The target was the HMG box domain-containing protein of Oikopleura dioica.

Target sequence: MGRAKKDPNAPKRPQTAFFLFAADNRADAKKCLPEGSRVSEVAKKLGVMWKEVDAKTKEKYQSQAEENKAKYAEEMEAYRNSQAVTANDSE

Starting nanobody, numbered sequentially like the target: QVQLQESGGGLVQPGGSLRLSCAASGTTVSSHVMGWYRQAPGKERELVASILTKGFTLYAESVEGRFTISRDNVKNTLYLQMNSLKPEDTAMYYCRDFDTNSWGQGTQVTVSS

Folding the sequences together gives this model.
Amino acid sequence: MGRAKKDPNAPKRPQTAFFLFAADNRADAKKCLPEGSRVSEVAKKLGVMWKEVDAKTKEKYQSQAEENKAKYAEEMEAYRNSQAVTANDSE
Amino acid sequence: QVQLQESGGGLVQPGGSLRLSCAASGTTVSSHVMGWYRQAPGKERELVASILTKGFTLYAESVEGRFTISRDNVKNTLYLQMNSLKPEDTAMYYCRDFDTNSWGQGTQVTVSS
């Protein structure tokens, strides 16, 4: 069974709290590493930073992630409804 | 031109504290990734602490909980507060601006009884 959807109109999955933090800080973190460092080494550095982030900052990113997750759920419901209508029309 | 000038080094007893300063000109500390490196005799220069543009910090494991990097945007100055100093912290300490790849001349920290 294939799991992947290729519909470009489907809503995009929301980012987690860590990925939102990483997006904000990826470019800066890369500067602290030797030239040519792999993507995986940048991610490790960001992971270390995330573990040391204070609770207030974690709550900020967690709240943003929850808001995005709620919006995604609404968008997915609307998308599924549009797919159901389309399927009915095609007979 | 970018100039970084360290100060605050010196001789201190084990368990003591020092605060290093890095005064910057020709660059903006608050908008750049900044850091402190150290180099002990016969060793390679190592990153000790960095502060990112959004203010998040990263520390070497050997100094975690003892050193604190900070900055004063008005004075355009980077700081390193060093507490609970150990003989192993003896080194020349350098300020670096990662965005311009600029270095200071260094300030010597010597921890000895």

All structures and effects described here were computed, and none rests on a binding measurement.

The first variant carried V33Y+F56W+D99W. In the starting design, which served as the reference, binder V33 in CDR1 lay against target D28 and K31. Binder F56 in CDR2 touched target F21, N25, V53 and T57, and binder D99 in CDR3 formed a salt bridge with target K31. Relative to the reference, the mutations were predicted to disfavor complex formation strongly. No reliable pose emerged. Added bulk may have crowded the interface, but no single mutation could be blamed.

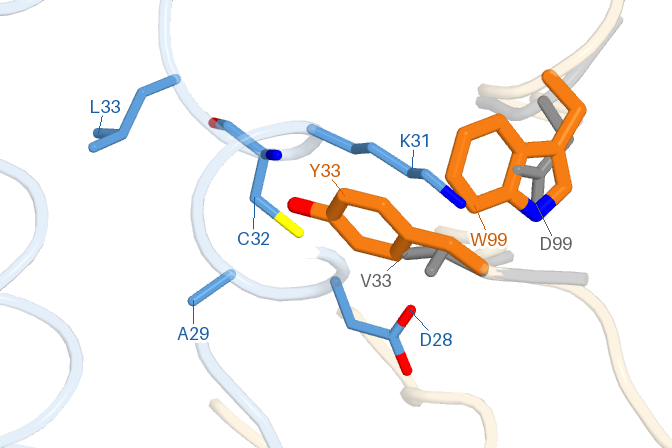
D99W and V33Y overlaid on the reference pose near target D28, K31 and C32, with old side chains in gray, new ones in orange and target residues in blue. Throughout, dashed lines are the polar contacts of just the one model drawn; only those that persist from model to model count as bonds in the text.

V33I+F56L+D99W altered the same contacts, with smaller aliphatic residues at binder positions 33 and 56. This variant showed greatly reduced predicted binding and could not be placed with confidence. Both variants had exchanged the charged partner of target K31 for tryptophan, making D99W a suspect, although it was never tested alone.

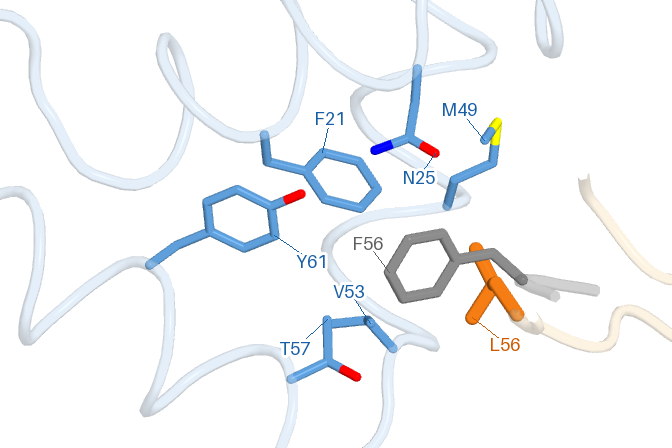
F56L among target F21, N25, V53 and T57.

L58E placed a charge in CDR2 where binder L58 had rested on target K45, V48 and M49. For modelled binding, it was detrimental. The glutamate formed a salt bridge with target K45 but also came close to the like-charged target E52, while binder F56 lost target N25 and T57. The ion pair apparently did not repay the repulsion and the loss of hydrophobic contact.

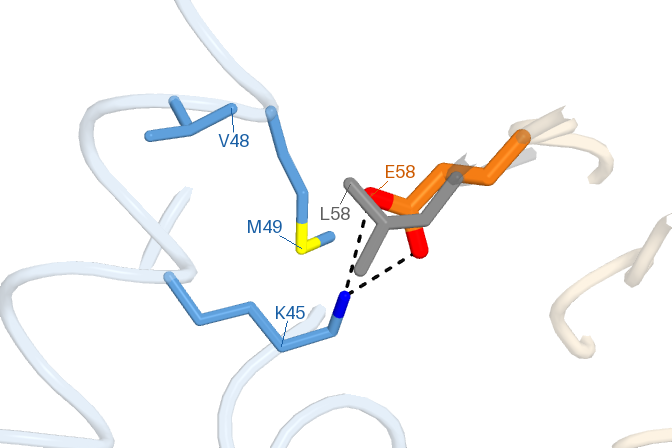
L58E beside target K45, V48 and M49.

V33R replaced the binder valine that touched target D28 and K31. The predicted result was a large loss relative to the reference, with no dependable pose. Arginine could in principle have paired with target D28, but it was probably too long for the site and may have been repelled by target K31.

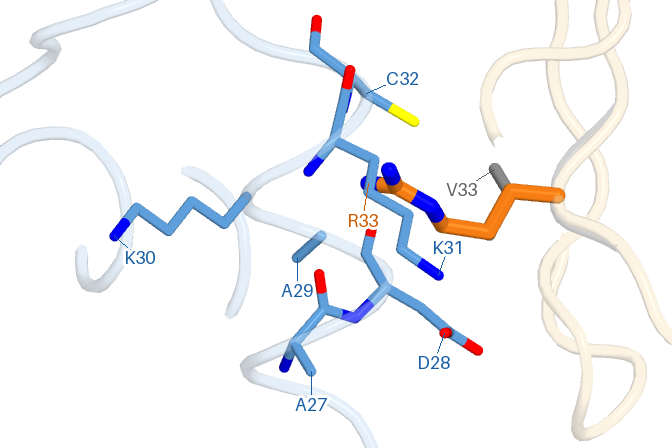
V33R overlaid on the reference pose near target D28, K31 and C32.

V33K put a more slender cation against the same two target residues. In the models, it seemed to disfavor complex formation sharply, and the binder again found no convincing placement. Together, the two single mutations suggested that a long, positive side chain could not replace the compact valine.

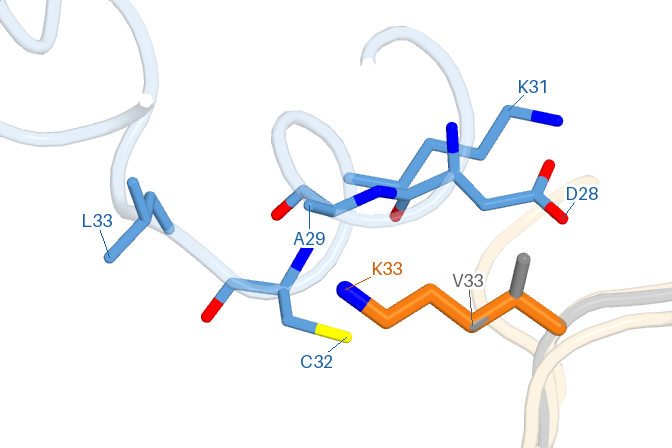
V33K overlaid on the reference pose near target D28, K31 and C32.

L52F+F56Y changed two CDR2 residues: binder L52, which touched target D28 and M49, and binder F56, which lay among target F21, N25, V53 and T57. The variant showed reduced predicted binding. Binder F52 additionally reached target N25, A29 and C32. Binder Y56 hydrogen-bonded to the backbone of target M49 but lacked the contacts with target N25 and T57, and binder L58 lost target K45. The larger side chains may have made their new contacts at the expense of the existing fit.

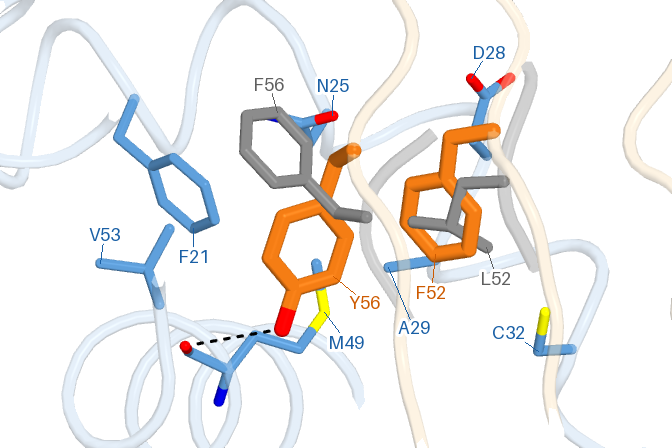
F56Y and L52F with target F21, N25, D28, M49 and V53.

T53W+T57F+L58I also fell within CDR2. Binder T53 had hydrogen-bonded to target D28 through both backbone and side chain, binder T57 had only grazed target M49, and binder L58 had contacted target K45, V48 and M49. For computed binding, the combination was highly detrimental, leaving the pose undefined. Replacing a small hydrogen-bonding residue with tryptophan was a plausible cause, though the other mutations could have contributed.

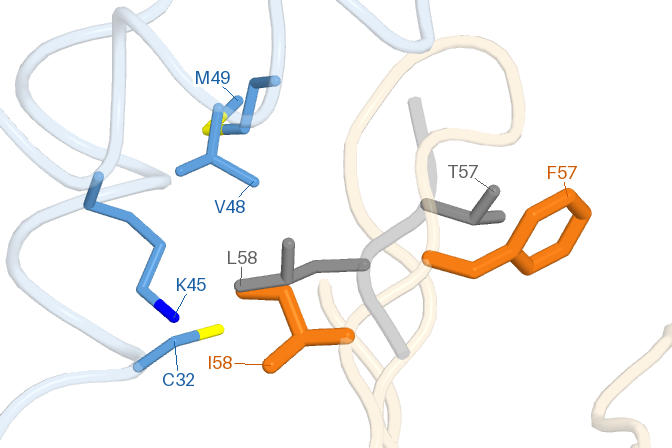
L58I and T57F near target K45, V48 and M49.

L52F+D99V enlarged the binder leucine beside target D28 and M49 and removed the aspartate paired with target K31. The prediction was a large loss relative to the reference, without a trustworthy pose. Since L52F had been compatible with a defined complex in L52F+F56Y, the hydrophobic replacement of binder D99 may have added to the damage.

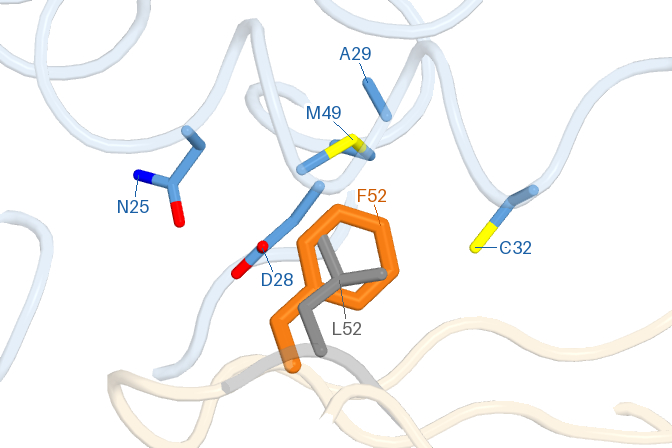
L52F near target N25, D28, C32 and M49.

In S50D+K54S+F98K, the outgoing binder residues were S50, which brushed target C32; K54, which touched target D24; and F98, which covered target K31 and C32 from CDR3. Relative to the reference, the set was predicted to disfavor complex formation. Binder D50 contacted target C32, S54 made only glancing contacts, and K98 retained only target K31. Binder F56 also lost target F21, N25 and T57. Surrounding the nonpolar cysteine with charges may have been costly, but the effects were not separated.

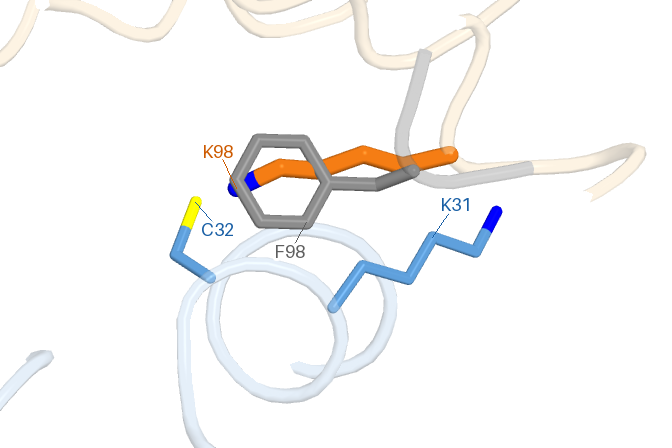
F98K beside target K31 and C32.

F56L+Y59G reduced two CDR2 side chains. Binder F56 had touched target F21, N25, V53 and T57, whereas binder Y59 had no stable contact. The variant showed improved predicted binding and became the reference. The pose shifted, and binder G59 formed a backbone-to-backbone hydrogen bond with target E52. Binder L56 kept target V53 and T57, while binder L58 left target K45 and gained E52 and V53. Binder K54 lost target D24, but binder framework residue E64 no longer sat near the like-charged target E52. Glycine may have let the backbones approach each other, although neither mutation was isolated.

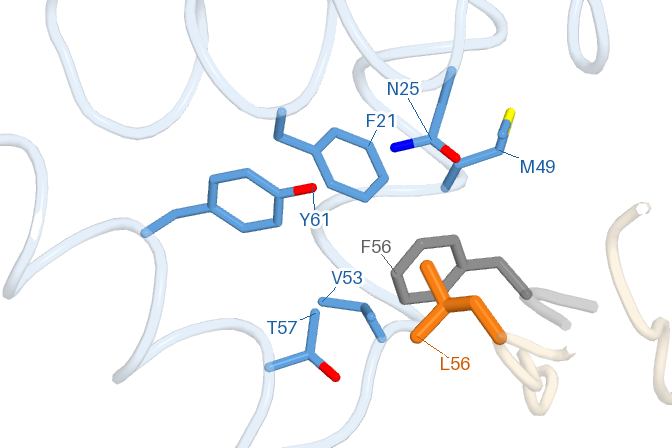
F56L with target F21, N25, V53 and T57.

T53S removed a methyl group from the binder threonine that leaned on target D28 and hydrogen-bonded to it. For modelled binding, it was beneficial, and it was carried forward. Serine preserved the backbone and side-chain hydrogen bonds while giving up the packing contact. The contacts alone did not explain the gain, but a smaller residue may have fitted this polar site with less strain.

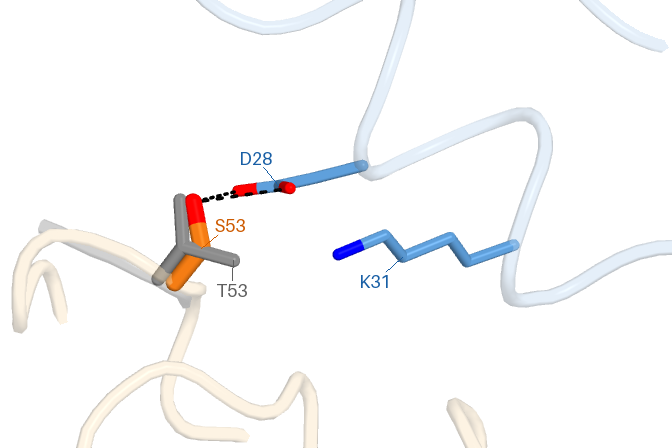
T53S beside target D28 and K31.

V33A+L52D+F98S replaced hydrophobic residues in all three binder loops: V33 against target D28 and K31, L52 against target D28 and M49, and F98 against target C32. The computed result was a severe loss relative to the reference, and no credible complex was obtained. The variant removed much nonpolar surface and introduced a carboxylate near target D28, either of which could have been responsible.

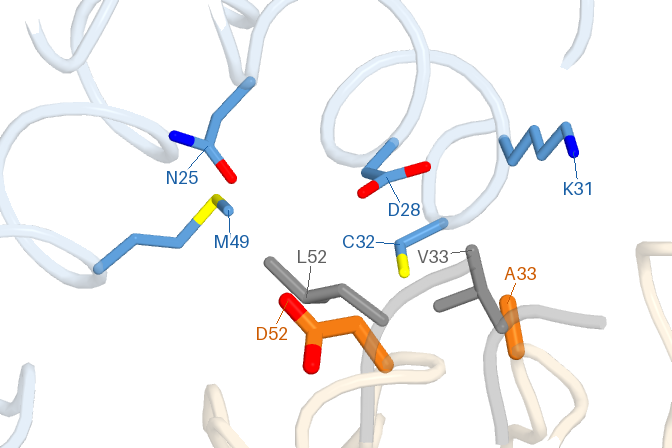
L52D and V33A near target D28, K31 and M49.

S50M+L56F+T57L added hydrophobic bulk to CDR2 and restored the original phenylalanine. Binder S50 had no persistent contact, binder L56 touched target V53 and T57, and binder T57 skimmed target V53 and D54. In the models, the mutations seemed to favor complex formation, and this variant became the reference. Binder M50 reached target C32, binder F56 met target N25, T57 and Y61, and binder L52 gained target N25. Binder L57 lay against target D54 and hydrogen-bonded to it through the backbone, including a main-chain pairing. Fuller packing and a longer run of backbone contact probably helped, though the credit could not be divided.

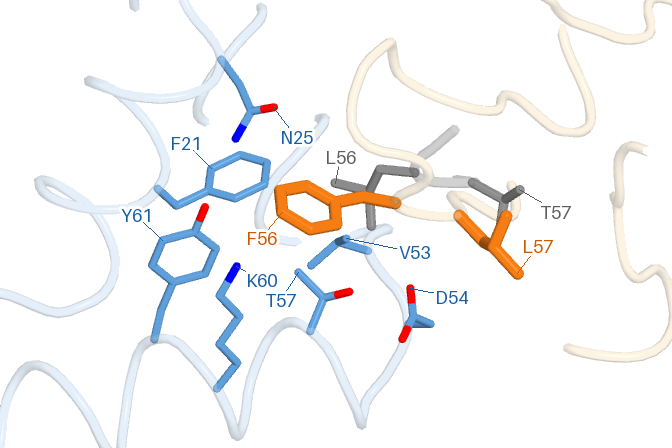
L56F and T57L with target N25, D54, T57 and Y61.

F56Y+L57P+D99S altered binder F56 beside target N25, T57 and Y61, binder L57 at target D54, and the salt bridge from binder D99 to target K31. The variant showed essentially unchanged predicted binding, so the reference was kept. Binder Y56 added hydrogen bonds to target K60 and Y61. Binder P57 retained the main-chain pairing with target D54 but lost the other backbone bond, consistent with proline's lack of an amide hydrogen. Binder S99 scarcely reached target K31. Gains and losses may have cancelled, and the salt bridge appeared dispensable in this combination.

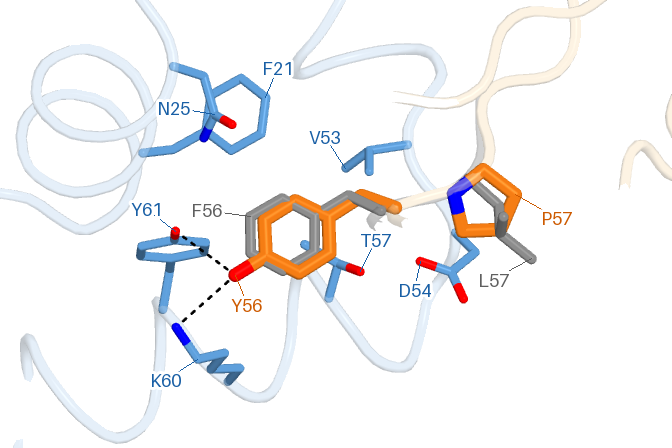
F56Y and L57P with target D54, T57, K60 and Y61.

S53D+K54Y replaced binder S53, which hydrogen-bonded to target D28, and binder K54, which in this reference again touched target D24. For predicted binding, the pair was strongly detrimental and yielded no settled pose. Adding a negative charge and removing a positive one beside two target aspartates was probably unfavorable.

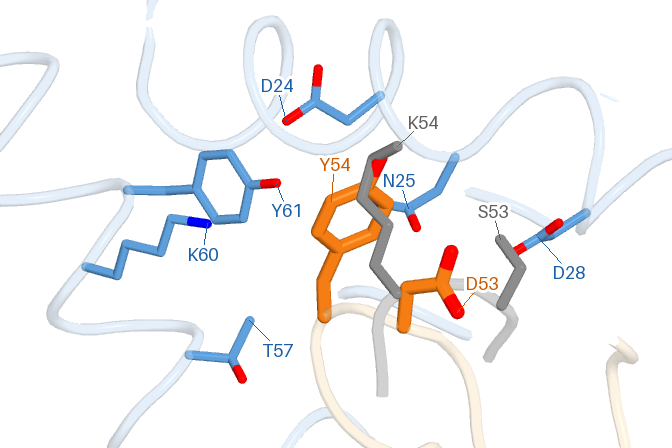
K54Y and S53D overlaid on the reference pose near target D24, N25 and D28.

L52G+F98W removed the binder side chain that spanned target N25, D28 and M49 and enlarged the ring over target K31 and C32. The predicted result was a large loss relative to the reference. Binder W98 kept both contacts, but binder G52 made only faint contact with target D28. Binder F56 lost target Y61, and binder L58 lost target V53. A cavity left by the leucine was the likelier cause, although the tryptophan was not cleared.

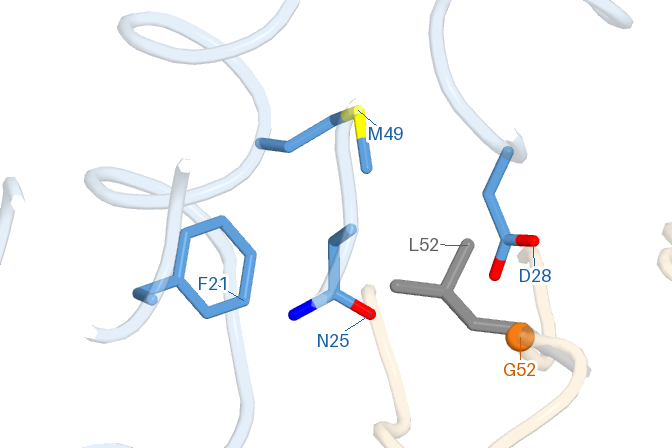
L52G near target F21, N25, D28 and M49.

L58S shortened the binder leucine lying across target M49, E52 and V53. Relative to the reference, it was predicted to disfavor complex formation. Serine retained only target E52, and binder L52 lost target N25 and D28. As with L58E, a polar residue seemed a poor substitute on this partly hydrophobic surface.

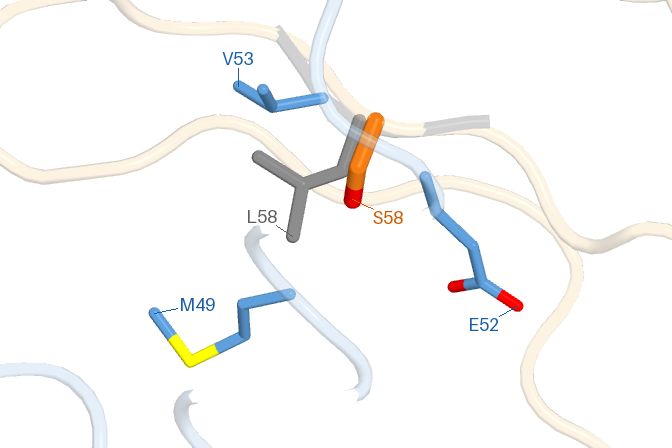
L58S beside target M49, E52 and V53.

S53K exchanged the binder serine hydrogen-bonded to target D28 for a potential salt-bridge partner. The variant showed much weaker predicted binding and could not be positioned reliably. Because serine had outperformed threonine, and variants bearing tryptophan or aspartate here had also lost their pose, a small, neutral hydroxyl residue seemed to matter more than complementary charge.

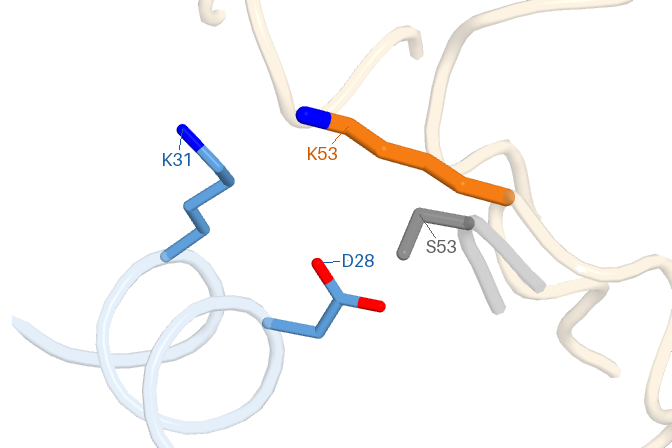
S53K beside target D28 and K31.

V33K+G59R placed cations at binder V33, next to target D28 and K31, and at binder G59, whose backbone paired with that of target E52. For modelled binding, the pair was very detrimental, and the pose was unresolved. V33K alone had done comparable harm to the starting design, so little could be inferred about G59R.

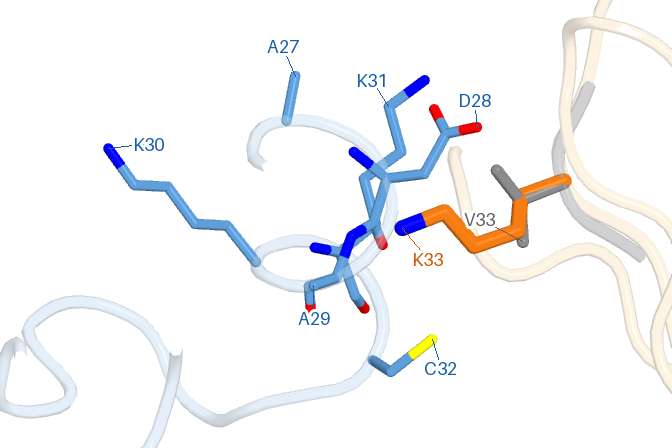
V33K overlaid on the reference pose near target D28, K31 and C32.

The best design overall carried S50M+T53S+T57L+Y59G, all in CDR2, with binder position 56 returned to phenylalanine. Its interface was modelled with confidence, and its predicted binding was far better than that of the starting design.

Final sequence: QVQLQESGGGLVQPGGSLRLSCAASGTTVSSHVMGWYRQAPGKERELVAMILSKGFLLGAESVEGRFTISRDNVKNTLYLQMNSLKPEDTAMYYCRDFDTNSWGQGTQVTVSS

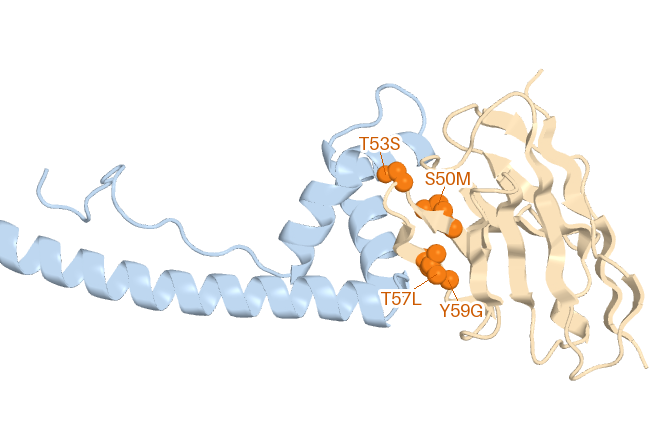
The final complex, with the target in pale blue, the binder in pale orange and side chains that differ from the start as orange spheres.

For this target, the predictions favored an interface carried mainly by CDR2, combining hydrophobic packing with backbone hydrogen bonds. Around target D28, they favored a compact valine at binder position 33, leucine at 52 and a small hydroxyl residue, preferably serine, at 53, with binder K54 beside target D24. Target C32 was covered by nonpolar residues at binder positions 50 and 98. Binder position 56 suited an aromatic ring near target N25, T57 and Y61, and position 58 a leucine over target M49 and V53. Binder L57 and G59 bonded to the backbone of target D54 and E52, respectively, although both arrived alongside other mutations. The salt bridge from binder D99 to target K31 was retained but did not appear essential.

The predictions argued against long cations at binder positions 33 and 53 and polar residues at 58. Less directly, they disfavored enlarging or removing the leucine at 52 and placing hydrophobic residues at 99. No variant that introduced a charged side chain improved predicted binding, even when an opposite charge lay nearby on the target.